The target is a UrcA family protein from Rhizobiales bacterium UBA3134.

Target sequence: MLVMCLPSVALADREKADMCAVSLQADAKRIYEEVVPSVAASTNIKRIARRQAKLLARAGKIDSANAVASTLQARTCLRLARPGR

Starting nanobody, numbered sequentially along the chain: QVQLVESGGGLVQAGDSLRLSCAASGRTSEIDSMGWFRQAPGKERERVASINVETGITDYADSVKGRFTISRDNAKRTLYLQMNTLKPEDTAVYYCAALDFGGDMYWGQGTQVTVSS

In silico complex, binder last:
């Protein structure tokens, strides 16, 4: 059975993820924001999140000492943006 | 189950302020975060503001930063959106939303805000 609006299923997944992300600490939130636009098209959120965290740390936008922890925190919310997980 | 009921919408002129309310009932102790979304005619629904219930940390869409304020009264289980310096571009149906710890999302039926120039 179709939901009333097909784009709203994918939009609802993103909306849940965005609500989850409100409490992320700053570095985790930056990783989330860089990755979330790509989650629907990606088969490997873990790898993309790690790659984006490395790029952000190299650019001085997140603390490299906490990059692994920040990536794991961001992934908890990123998973809600993916249909079916 | 969580029920959300919005109120406070209406027709105002540009530059006016308006305060939206969202009353939450049901299993509200299981709510992780709450927020306001809006949908203008012909556009996708967009997040406006959100708040984590436990920590009070807030987040805003760039288009409303400095003009809108989200807040919550824990005792009354009521979410608010104070909307200042309203613009015609803010015209939309505004929806209250809640995300529970189980990952389920609940929506109100929406309240219309119309800003005339």
């Amino acid at each position: 059975m179709l939901v009333m609006c097909l784009p709203s299923v994918a939009l609802a997944d993103r909306e849940k993820a965005d609500m989850c992300a409100v409490s992320l600490q700053a570095d985790a939130k930056r990783i989330y924001e860089e990755v979330v636009p790509s989650v629907a098209a990606s088969t490997n959120i873990k790898r993309i999140a790690r790659r984006q965290a490395k790029l952000l740390a190299r650019a001085g936008k997140i603390d490299s000492a906490n990059a692994v922890a920040s990536t794991l925190q961001a992934r908890t919310c990123l998973r809600l943006a993916r249909p079916g997980r | 189950q969580v029920q959300l009921v919005e109120s406070g919408g209406g027709l105002v002129q540009a530059g006016d302020s308006l305060r939206l309310s969202c009353a939450a009932s049901g299993r509200t102790s299981e709510i992780d975060s709450m927020g306001w979304f809006r949908q203008a005619p012909g556009k996708e629904r967009e997040r406006v503001a959100s708040i984590n219930v436990e920590t009070g940390i807030t987040d805003y869409a760039d288009s409303v930063k400095g003009r809108f304020t989200i807040s919550r009264d824990n005792a009354k289980r009521t979410l608010y959106l104070q909307m200042n310096t309203l613009k015609p571009e803010d015209t939309a149906v505004y929806y209250c939303a809640a995300l529970d710890f189980g990952g389920d999302m609940y929506w109100g039926q929406g309240t219309q805000v119309t800003v005339s120039s």

All structures and effects on binding here are computed predictions, not measurements.

## Trial 1: M34Y/N52T

Problem: The binder's M34 (CDR1) grazes target M19, and its N52 (CDR2) rests against target S23. Determine whether predicted binding rises after M34Y/N52T.

Solution: No, it falls sharply, leaving no reliable pose. Position 34 usually points into a nanobody's core, so tyrosine may distort the fold, but either mutation could be responsible. The starting design remains the current lead.

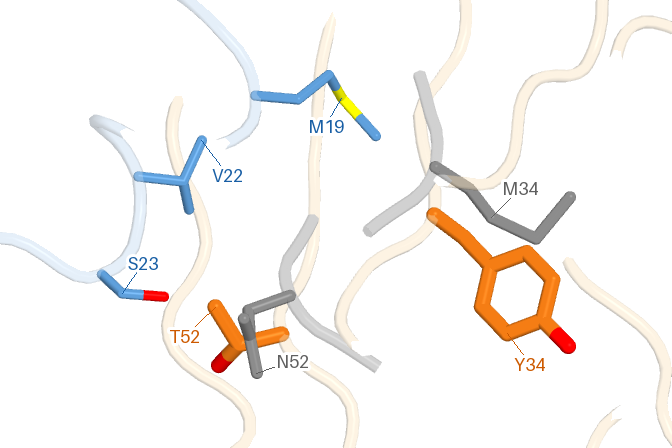
M34Y/N52T near target M19, V22 and S23, with old side chains gray, new ones orange and target residues blue. The close-ups each come from a single predicted structure, whose polar contacts are dashed; the text goes by what most predictions agree on, which may be fewer bonds.

## Trial 2: G102D/G103R

Problem: In the binder's CDR3, G102 has no lasting target contact, while the backbone of G103 hydrogen-bonds to target K16. How does G102D/G103R change predicted affinity?

Solution: It probably raises it, and this pair becomes the current lead. R103 keeps the backbone bond and also lies against target L80, while D102 finds no steady partner. Arginine's long hydrocarbon stem plausibly suits the leucine, though aspartate could also help by shaping the loop.

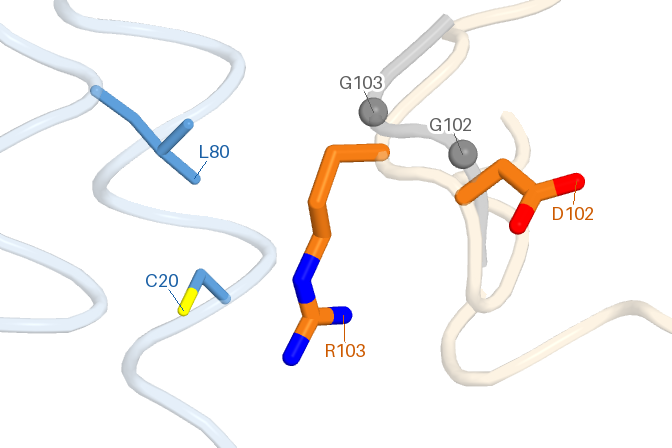
G102D/G103R with target C20 and L80.

## Trial 3: N52F

Problem: In the current lead, binder N52 hydrogen-bonds to target S23. Is the nanobody predicted to be a worse binder after N52F?

Solution: No, it is expected to bind about the same. The ring packs against target V22 and S23, and that nonpolar contact may just offset the lost hydrogen bond. The lead keeps N52.

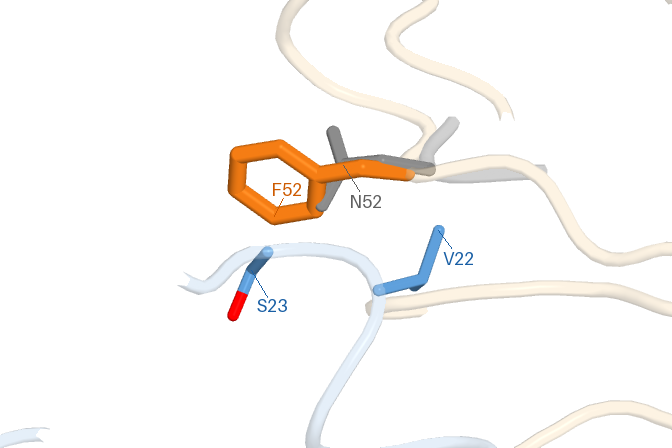
N52F with target V22 and S23.

## Trial 4: D32A/L99I

Problem: Binder D32 (CDR1) has no steady partner, while L99 (CDR3) nestles against target K16, M19 and C20. Could you check whether D32A/L99I gives the target a stronger predicted partner?

Solution: No, a far weaker one, which cannot be placed with confidence and is dropped. Isoleucine branches closer to the backbone than leucine and may fit this helix face poorly, although D32A could also contribute.

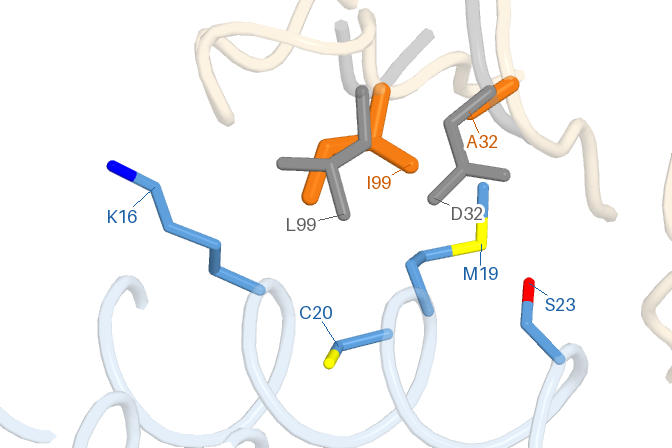
D32A/L99I with target K16, M19, C20 and S23.

## Trial 5: A97L/R103K

Problem: In CDR3, binder A97 brushes target M19, and R103 contacts target K16 and L80. Determine whether predicted binding rises after A97L/R103K.

Solution: No, it drops steeply, with no dependable pose, so the lead stands. Lysine preserves both the charge and the backbone, which makes crowding by leucine beside M19 a tempting explanation, but the two effects cannot be separated.

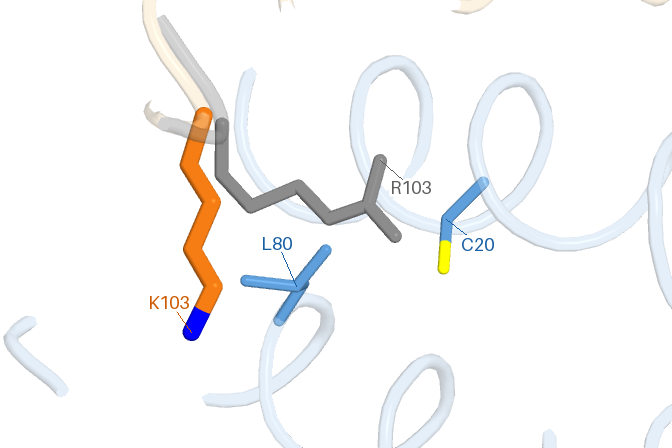
R103K with target C20 and L80.

## Trial 6: S33N/G35D

Problem: In CDR1, binder S33 hydrogen-bonds to the backbone of target M19, a residue that binder G35 only skims. How does S33N/G35D change predicted affinity?

Solution: It probably lowers it greatly, and no convincing complex forms. Asparagine may be too long for serine's hydrogen bond, or aspartate may bury a charge beside the greasy methionine. Neither is kept.

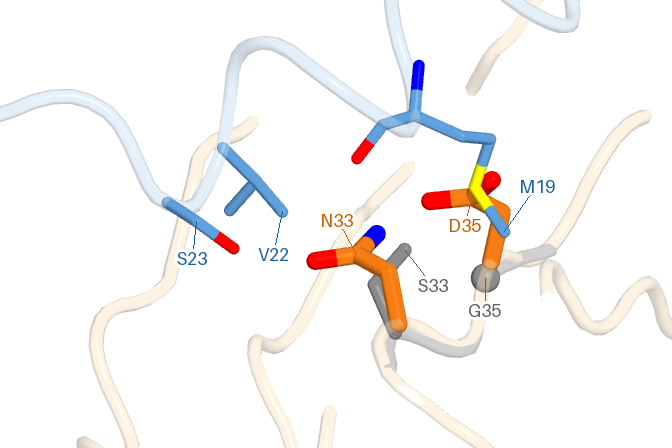
S33N/G35D with target M19, V22 and S23.

## Trial 7: I57R

Problem: Binder I57, in CDR2, makes only glancing contact with target V22. Is the nanobody predicted to be a worse binder after I57R?

Solution: No, it is expected to bind better, and I57R joins the current lead. Arginine hydrogen-bonds to the backbone of target S23 and packs against L24, while binder D32 gains its own hydrogen bond to S23. The target helix ends here, and arginine's reach and hydrogen-bond donors likely suit the exposed backbone.

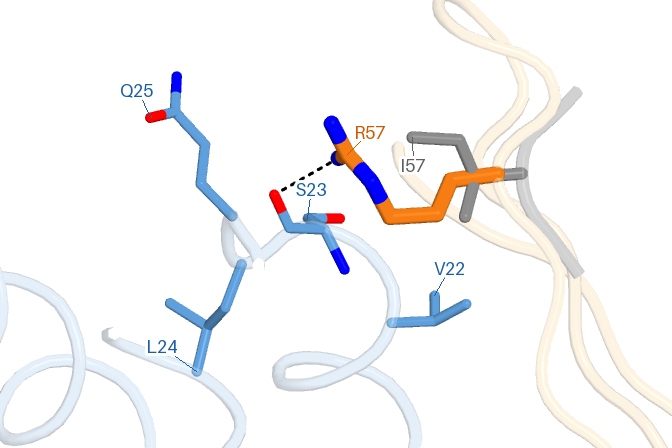
I57R with target V22, S23, L24 and Q25.

## Trial 8: M34S/S50R

Problem: Binder M34 lightly touches target M19, and binder S50 (CDR2) sits against target V22. Would M34S/S50R give the target a stronger predicted partner than the current lead?

Solution: No, a much weaker one, without a trustworthy pose. Arginine may not fit against V22, and serine may leave a hole in the nanobody's core. Both replacements of M34 so far come with a second mutation, so its role stays uncertain. The lead is unchanged.

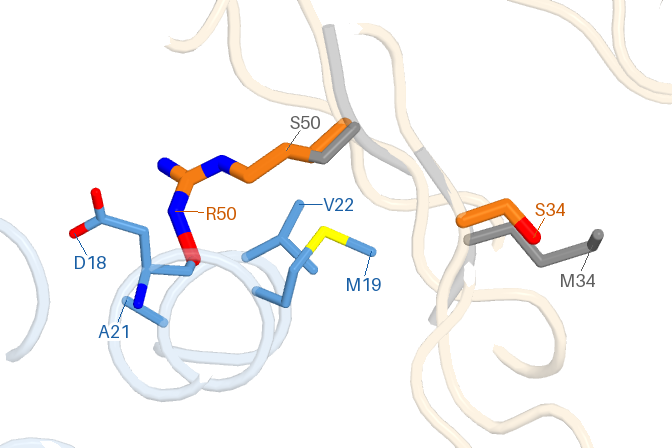
M34S/S50R with target D18, M19, A21 and V22.

## Trial 9: D59T/M105A

Problem: Binder D59 (CDR2) forms a salt bridge with target K29 but lies near the like-charged target E33. Binder M105 (CDR3) covers target E15, K16 and M19. Determine whether predicted binding rises after D59T/M105A.

Solution: No, it falls a long way, and the pose becomes uncertain. Threonine cannot form a salt bridge and alanine lacks methionine's reach, so either loss, or both, could explain it. The pair is discarded.

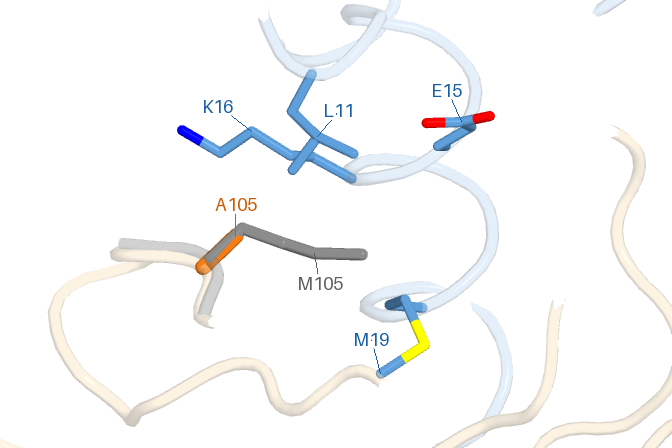
M105A with target L11, E15, K16 and M19.

## Trial 10: N52E

Problem: Binder N52 both leans on and hydrogen-bonds to target S23. How does N52E change predicted affinity?

Solution: It probably lowers it, so the lead holds. Glutamate keeps both contacts, but binder D32 loses its hydrogen bond to S23. Two acidic side chains around one serine may repel each other.

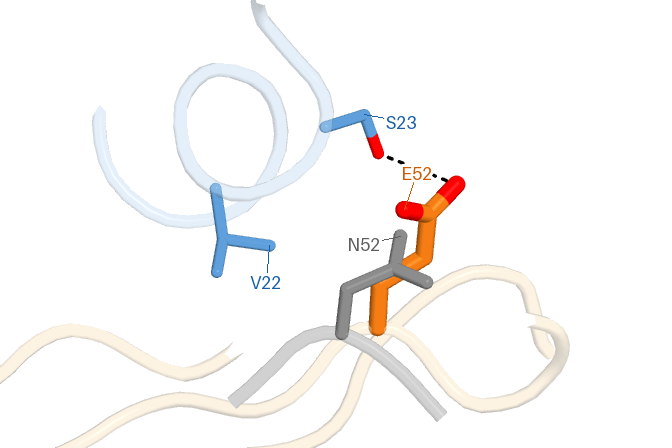
N52E with target V22 and S23.

## Trial 11: D59F

Problem: Binder D59 sits between an attraction to target K29 and a possible repulsion from target E33. Is the nanobody predicted to be a worse binder after D59F?

Solution: Yes, it is expected to bind worse, and D59 stays. The ring packs against E33, and the binder's framework R47 gains salt bridges to target D18 and E33. These additions apparently fail to make up for the lost pairing with K29.

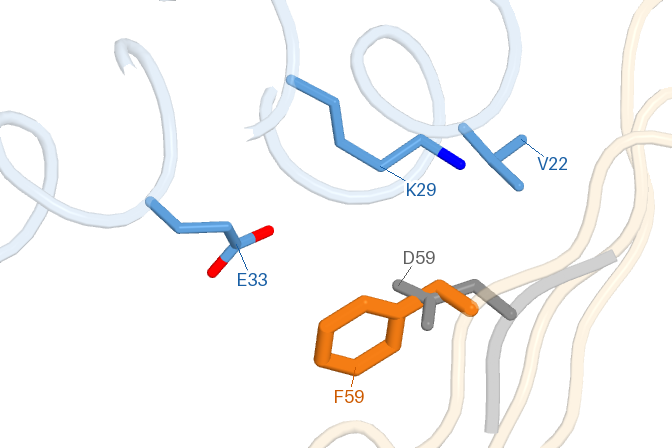
D59F with target V22, K29 and E33.

## Trial 12: D32F/N52F

Problem: Binder D32 and N52 each hydrogen-bond to target S23, and N52 also presses against it. Could you check whether D32F/N52F gives the target a stronger predicted partner?

Solution: Yes, a stronger one, which becomes the current lead. F32 packs against target C20 and S23, and F52 against V22 and S23. Covering this uncharged patch with two rings seems to outweigh the lost hydrogen bonds. N52F alone makes little difference in trial 3, which points to F32 or the combination, although that comparison predates I57R.

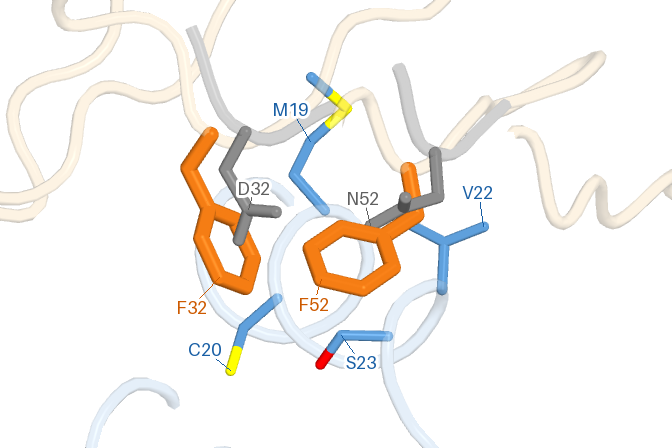
D32F/N52F with target M19, C20, V22 and S23.

## Trial 13: G35F/R103Y

Problem: Binder G35 lies at the edge of target M19, while binder R103 bonds to target K16 through its backbone and rests on L80. Determine whether predicted binding rises after G35F/R103Y.

Solution: No, it falls heavily, with no credible pose, and the lead stands. A ring at position 35 may take space that M19 needs, though tyrosine could also be a poor substitute for the flexible arginine.

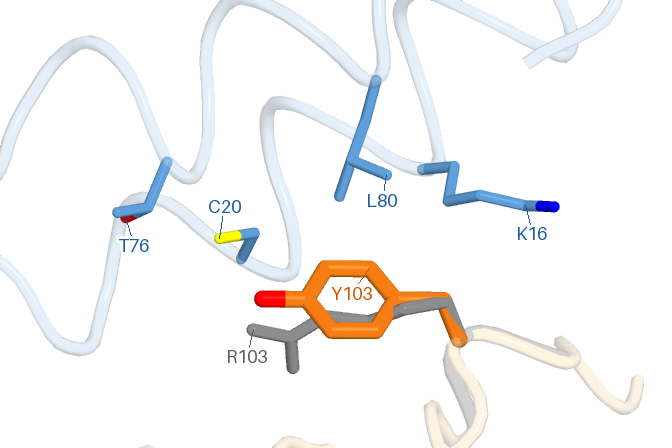
R103Y with target K16, C20, T76 and L80.

## Trial 14: E54S/F101Y

Problem: Neither binder E54 (CDR2) nor F101 (CDR3) stays in contact with the target. How does E54S/F101Y change predicted affinity?

Solution: It probably leaves it unchanged. The new residues make no steady contact either, so both positions likely lie outside the interface. The pair is not carried forward.

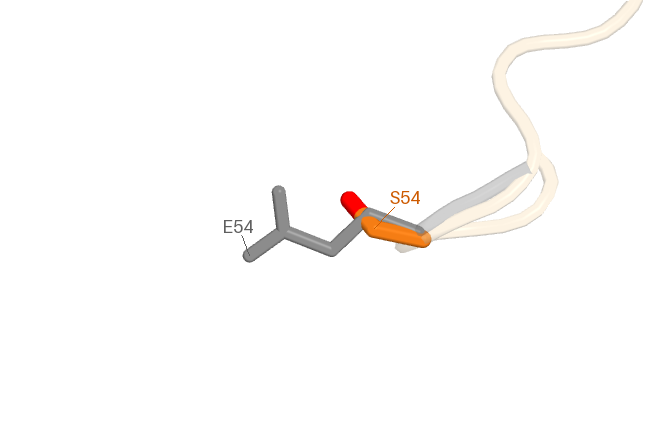
E54S, with no target residue close enough to be drawn.

## Trial 15: G35Y

Problem: Binder G35, which has no side chain, only just meets target M19. Is the nanobody predicted to be a worse binder after G35Y?

Solution: Yes, it is expected to bind far worse, with no settled pose, so glycine stays. This single mutation shows that a change at position 35 is enough to upset the modelled complex. Glycine's value is probably the room it leaves for M19.

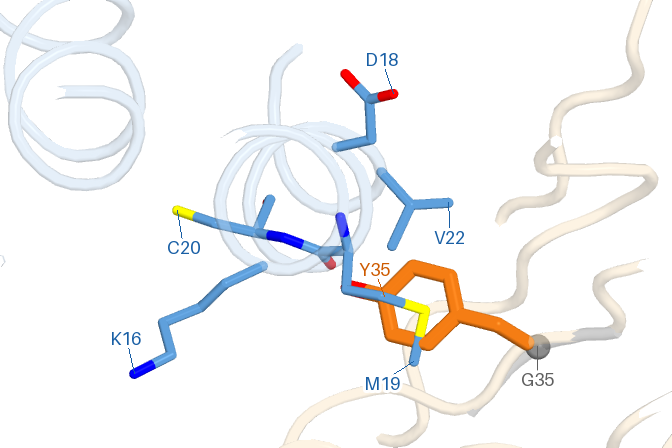
G35Y with target K16, D18, M19, C20 and V22.

## Trial 16: G35N/I51L

Problem: Binder G35 has marginal contact with target M19, as binder I51 (CDR2) does with target V22. Would G35N/I51L give the target a stronger predicted partner than the current lead?

Solution: No, a much weaker one, lacking a reliable pose, and it is dropped. I51L may contribute, but acidic, aromatic and neutral polar replacements of G35 all share this outcome, suggesting a shortage of space.

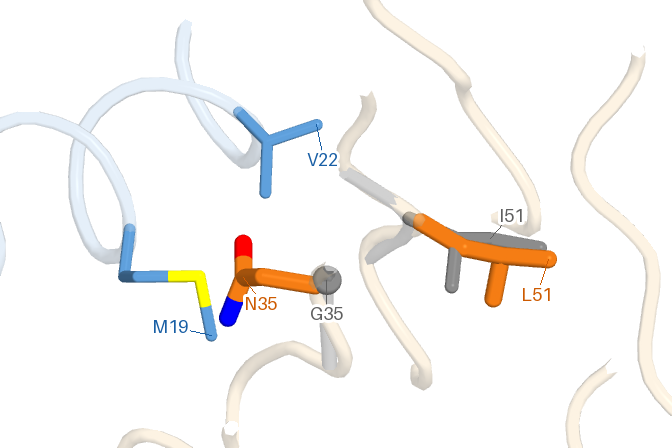
G35N/I51L with target M19 and V22.

## What the predictions favor

The best design comes from trial 12 and carries D32F/N52F/I57R/G102D/G103R. It has a confidently modelled interface and is predicted to bind far better than the starting nanobody.

Final sequence: QVQLVESGGGLVQAGDSLRLSCAASGRTSEIFSMGWFRQAPGKERERVASIFVETGRTDYADSVKGRFTISRDNAKRTLYLQMNTLKPEDTAVYYCAALDFDRDMYWGQGTQVTVSS

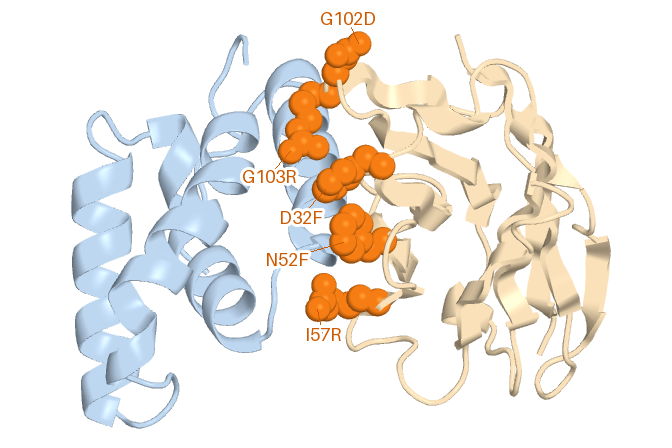
The final complex, with the target pale blue, the binder pale orange and side chains that differ from the start as orange spheres.

The predictions favor a binder that surrounds the target helix from E15 to S23, especially M19. Binder F37, L99 and M105 supply nonpolar packing around that methionine, S33 bonds to its backbone, and G35 appears to leave it room. Target E15 pairs with binder R45 and rests against W107, though these framework residues, like F37, are never varied.

Farther along the helix, the favored binder combines rings at 32 and 52 over target C20, V22 and S23 with a small serine at 50. At the edges, it uses arginine at 57 to reach the target's S23 backbone, L24 and Q25, and aspartate at 59 to pair with K29. Arginine at 103, introduced together with D102, keeps a backbone bond to target K16 while reaching L80.

The predictions argue against added bulk at binder position 35, glutamate at 52 alongside D32, and trading the salt bridge at 59 for a ring. Changes at binder 33, 34, 50, 51, 97, 99 and 105, or replacing R103, also look risky, though that evidence comes only from paired mutations.